The target was the ABC transporter ATP-binding protein NatA from Jeotgalibaca dankookensis.

Target sequence: MRLKEGTPMFKIEGLSFQFDHEEIIQDLNFTMKSGTLACVIAPNGTGKTTLFRLIANRLKKNVGQIVIDGYDSHERVVFNSRLFFMEDAQRLTESFSALENLEVIKELWESTVDINEVVQLLQMESFQHKKVKKMSLGMRQKVLIAAAIVSDAQLLIFDEPLNALDLKNITLINALFLSLKKQGKMILLSSHNIYDLLEVTDNLYFLYQGKMRAVPNQLETIKAHYFELFN

Starting nanobody, numbered sequentially along the chain: QVQLQESGGGVVGPGGSLRLACAFSGRISSRIIPAWFRQTPGEERDFVAAIFIRTGRTSYGDFVEGRFTITRDNAKNTVNLQMNFLKPEDTADYYCAAIVLDEFGEIYEYWGQGTQVTVSS

All structures and changes in binding described here were predicted computationally, and none was observed experimentally.

The first candidate carried the replacements Arg54Lys/Phe104Trp/Ile107Tyr. In the nanobody's CDR2, Arg54 had formed a salt bridge and a backbone hydrogen bond with target Glu107, while in CDR3, Phe104 met target Arg76 and Asn80, and Ile107 touched target Leu108. The candidate scored far below the starting design, which remained the baseline. It could not be placed reliably on the target, so the responsible replacement was unclear.

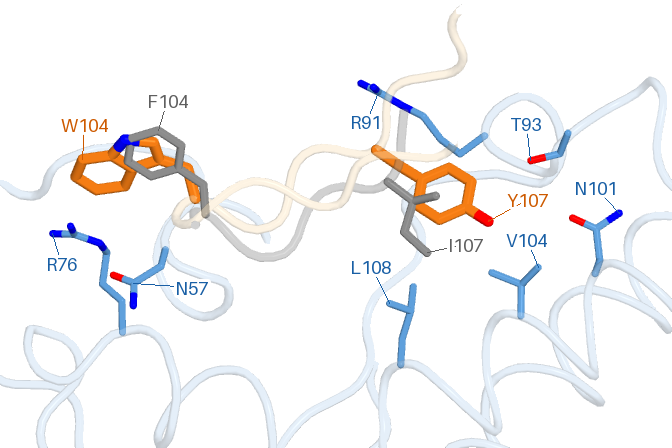
Phe104Trp and Ile107Tyr near target Arg76, Val104 and Leu108, with old side chains in gray, new ones in orange and target residues in blue. These views use one predicted model apiece and draw its polar contacts as dashes; the text counts only contacts that most of the models share.

Gly105Tyr added a side chain in CDR3 where glycine had offered only a backbone hydrogen bond to target Arg58. This candidate scored far above the baseline and succeeded it. The tyrosine lay against target Asn80, Ser81 and Trp109, and neighboring Phe104 gained contact with target Asn57. The ring probably covered surface that glycine had left unused.

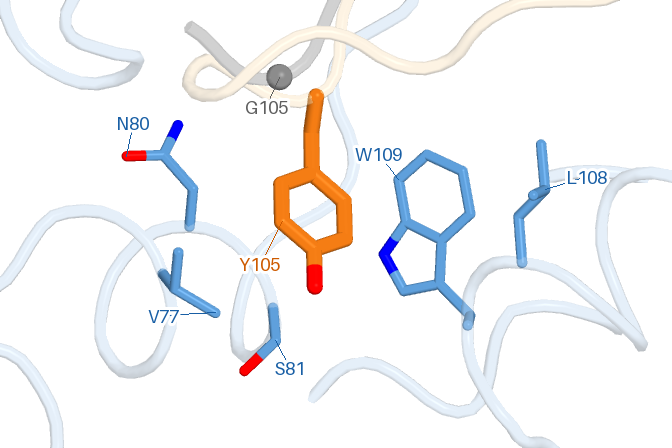
Gly105Tyr beside target Asn80, Ser81 and Trp109.

Val100Glu/Glu109Phe altered two CDR3 residues: the valine had no persistent contact, and the glutamate merely grazed target residues 92 to 95. Scoring above the baseline, the pair was carried forward. Phe109 rested on target Thr93, whereas Glu100 only brushed target Leu108. Elsewhere, binder Arg54 exchanged its salt bridge for hydrogen bonds to the target backbone. A ring may have suited this patch better than a charge, although neither replacement was tested alone.

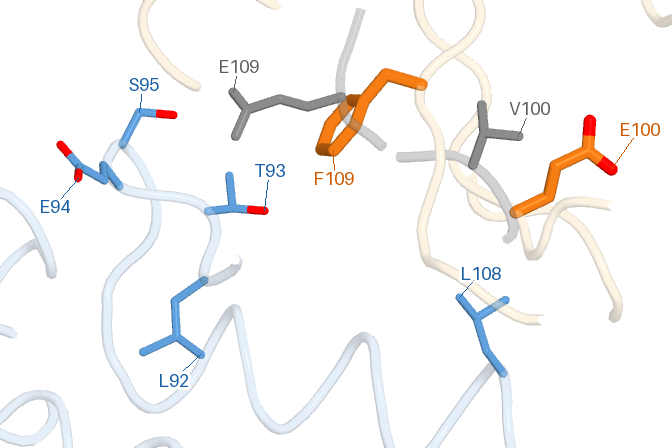
Val100Glu and Glu109Phe with target Thr93, Ser95 and Leu108.

Phe104Leu/Tyr105Leu exchanged two CDR3 rings, the first now lying against target Arg58 and the second against target Asn80, Ser81 and Trp109. The result scored far below the baseline and was discarded. Leu104 still reached Arg58, but Leu105 touched only target Asn80 and Leu83, suggesting that a branched side chain covered this surface less well than a flat ring.

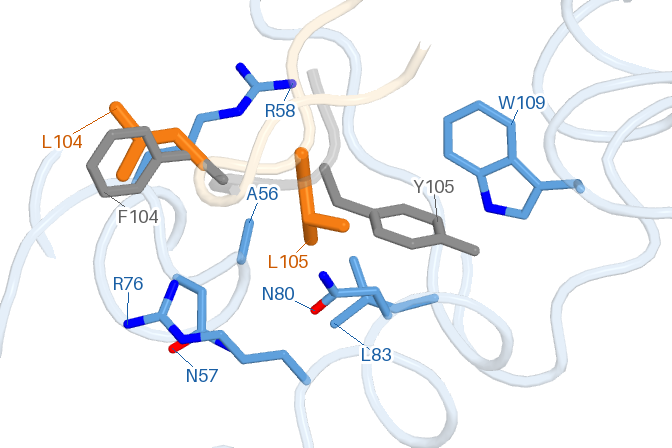
Phe104Leu and Tyr105Leu near target Arg58, Asn80 and Trp109.

In Ile33Lys/Phe109Gln, the CDR1 isoleucine had sat against target Val104, Glu107 and Leu108, and the phenylalanine against target Thr93. The candidate scored far below the baseline. Lys33 formed a salt bridge with target Glu107 but lost both hydrophobic partners, Gln109 made no lasting contact, and the nanobody shifted. The new charge pair apparently could not compensate for the lost nonpolar contacts.

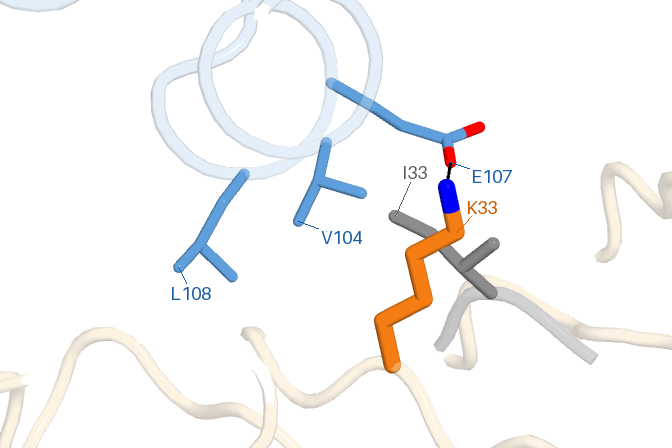
Ile33Lys beside target Val104, Glu107 and Leu108.

Leu101Phe/Glu103Gln changed a CDR3 leucine in contact with target Leu108 and Trp109, together with a glutamate linked to target Arg76 by a backbone hydrogen bond. It scored far below the baseline, and no dependable binding geometry emerged. Crowding by the ring or loss of the charge was conceivable, but no contacts were available to distinguish them.

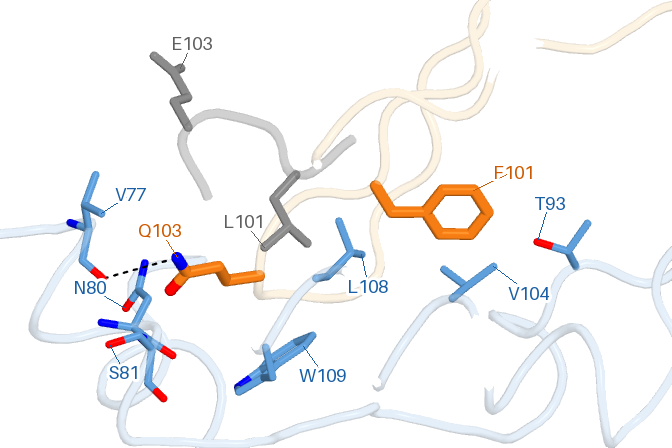
Leu101Phe and Glu103Gln in the region of target Asn80, Leu108 and Trp109.

Tyr105Phe removed the hydroxyl from the binder ring adjoining target Asn80, Ser81 and Trp109. This candidate scored level with the baseline, and tyrosine was retained. Phenylalanine kept the first two partners and met target Val77 instead of Trp109, implying that the ring mattered more than its hydroxyl.

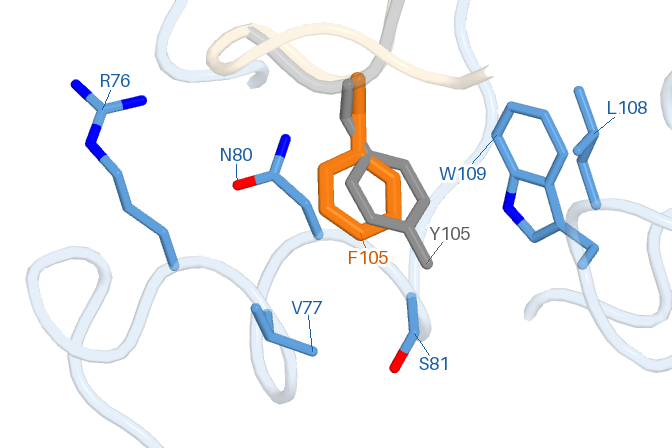
Tyr105Phe with target Val77, Asn80, Ser81 and Trp109.

Ile33Tyr/Phe52Ile/Arg54Asp spanned CDR1 and CDR2. Ile33 and Phe52 had both contacted target Val104 and Glu107, while Arg54 hydrogen-bonded to target Lys106, Glu107 and Ser111 and touched target Glu110. The combination scored far below the baseline, with no trustworthy placement. Aspartate may have been repelled by the target's glutamates, though either change in hydrophobic shape could also have contributed.

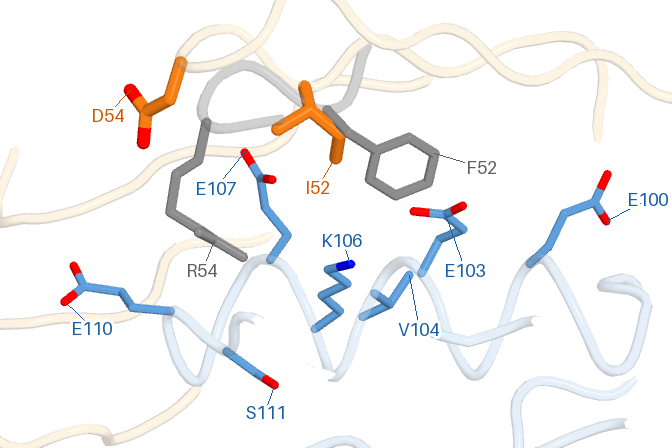
Phe52Ile and Arg54Asp, laid onto the earlier design's pose, near target Val104, Glu107 and Glu110.

Arg57Tyr replaced a CDR2 arginine that formed a salt bridge with target Glu103. The candidate scored about the same as the baseline and was not adopted. Tyrosine still leaned on that glutamate, so the charge pair appeared dispensable, perhaps because contact with the ring offset its loss.

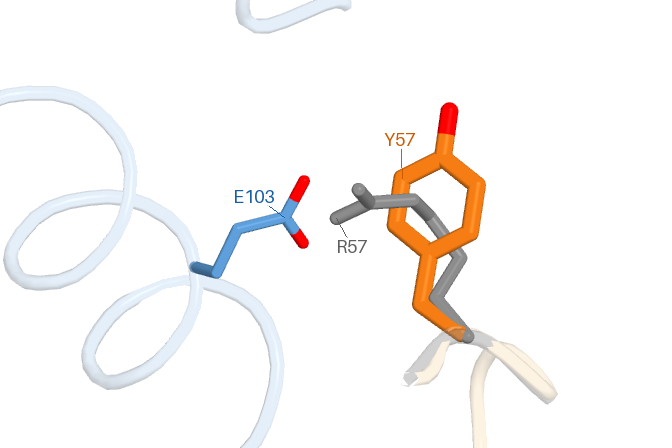
Arg57Tyr beside target Glu103.

Thr55Val substituted a methyl for the hydroxyl of a CDR2 residue that made a backbone hydrogen bond to target Glu107. It scored on a par with the baseline, which stayed in place. The bond survived, as expected for an interaction that did not require the hydroxyl.

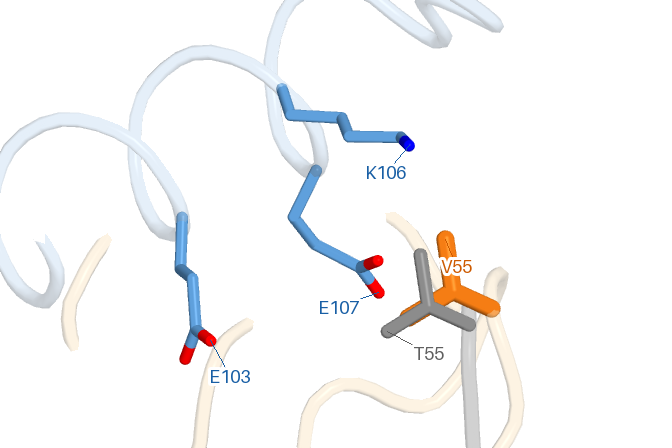
Thr55Val near target Glu103, Lys106 and Glu107.

Ile99Trp/Glu100Gly/Ile107Leu altered CDR3 residues that had touched target Phe96, Leu108 (faintly) and Val104, respectively. This candidate scored far below the baseline. Trp99 added contacts with target Thr93 and Val104, Gly100 made no steady contact, and Leu107 kept its partner, but binder Arg54 and Glu103 lost hydrogen bonds. The bulky indole or flexible glycine may have disturbed the fit elsewhere.

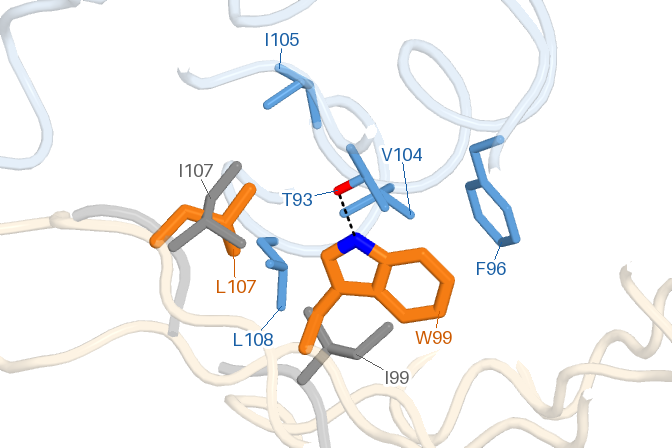
Ile99Trp and Ile107Leu with target Thr93, Phe96 and Val104.

Ile53Glu/Thr55Gln/Glu106Tyr changed two CDR2 residues with backbone hydrogen bonds to target Glu107 and a CDR3 glutamate salt-bridged to target Arg58 and Arg91. The candidate scored above the baseline and took its place. Glu53 preserved its bond, while Gln55 touched target Lys106 and added hydrogen bonds to target Glu107 and the backbone of target Glu103. Tyr106 lay against both arginines and hydrogen-bonded to target Glu87. The longer amide and the ring were both plausible sources of the gain.

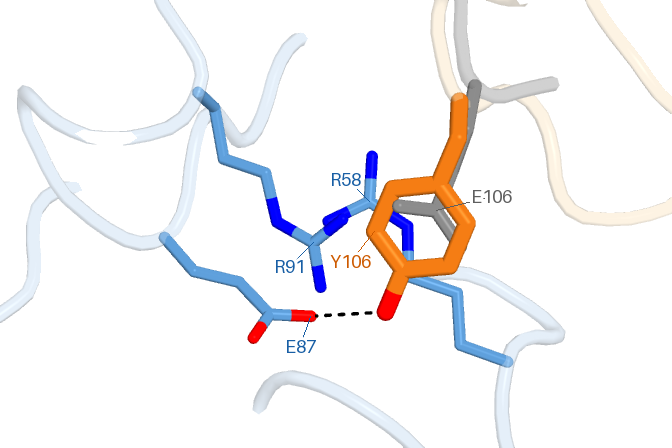
Glu106Tyr among target Arg58, Glu87 and Arg91.

Phe104Asn/Tyr106Glu replaced two CDR3 rings that touched target Arg58, the tyrosine also reaching target Glu87 and Arg91. It scored much like the baseline, which was kept. Asn104 still contacted Arg58, and Glu106 restored the salt bridge to Arg91. Neither ring therefore seemed essential, hinting that the preceding gain owed something to CDR2.

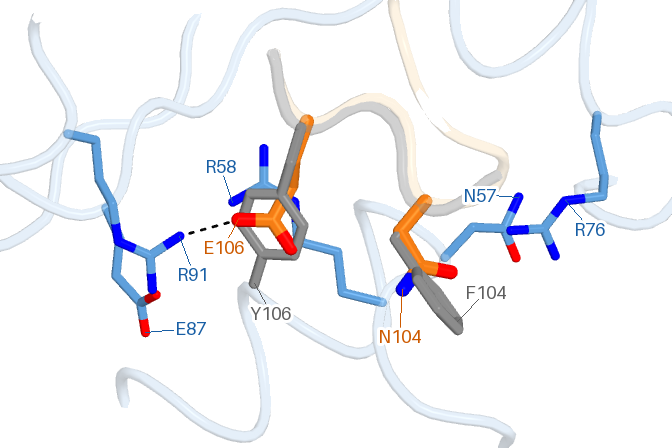
Phe104Asn and Tyr106Glu near target Arg58, Glu87 and Arg91.

In Phe52Arg/Arg54Asn/Tyr105His, Phe52 had covered target Glu103, Val104 and Glu107, Arg54 had engaged target Glu107 and Glu110, and Tyr105 had met target Arg58 and Asn80. The candidate scored far below the baseline. Arg52 retained only Glu107, Asn54 lost steady contact, and binder Gln55 lost most of its interactions. His105 gained partners, including target Phe85 and Trp109, so the damage more likely arose in CDR2.

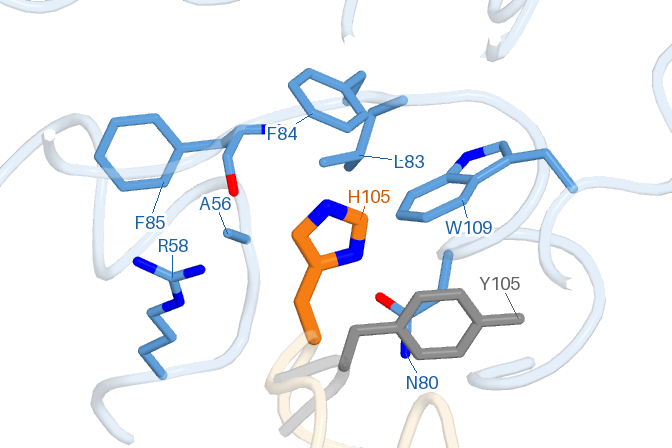
Tyr105His with target Arg58, Asn80, Phe85 and Trp109.

The best design thus combined Ile53Glu/Thr55Gln/Val100Glu/Gly105Tyr/Glu106Tyr/Glu109Phe. It scored far above the starting nanobody, and its interface was predicted with confidence.

Final sequence: QVQLQESGGGVVGPGGSLRLACAFSGRISSRIIPAWFRQTPGEERDFVAAIFERQGRTSYGDFVEGRFTITRDNAKNTVNLQMNFLKPEDTADYYCAAIELDEFYYIYFYWGQGTQVTVSS

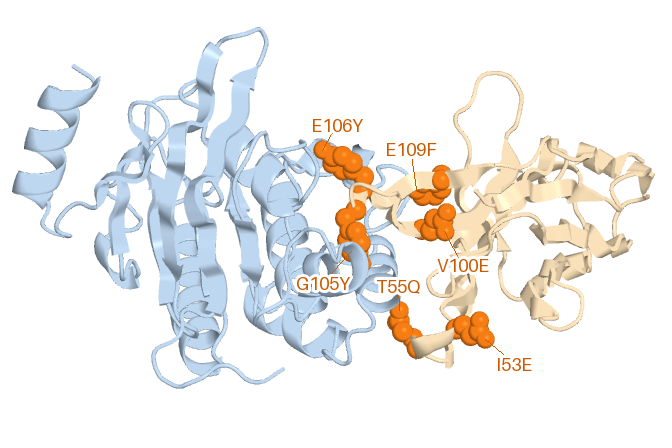
The final complex, with the target in pale blue, the binder in pale orange and side chains differing from the start as orange spheres.

Overall, the predictions favored a binder with tyrosine or phenylalanine at position 105, beside target Asn80, the only gain traced to a single replacement. They also favored hydrophobic Ile33, Phe52, Ile99, Leu101 and Ile107 over the target surface formed by Phe96, Val104, Leu108 and Trp109, and Phe109 against target Thr93. In CDR2, the preferred arrangement was Arg54 facing target Glu107 and Glu110, with Gln55 supplying hydrogen bonds. Binder positions 57, 104 and 106 accepted certain changes in chemistry. The predictions disfavored candidates that enlarged the hydrophobic residues, put charges in their place, replaced Arg54 or placed leucine at 105, although each of these changes was tested only alongside others.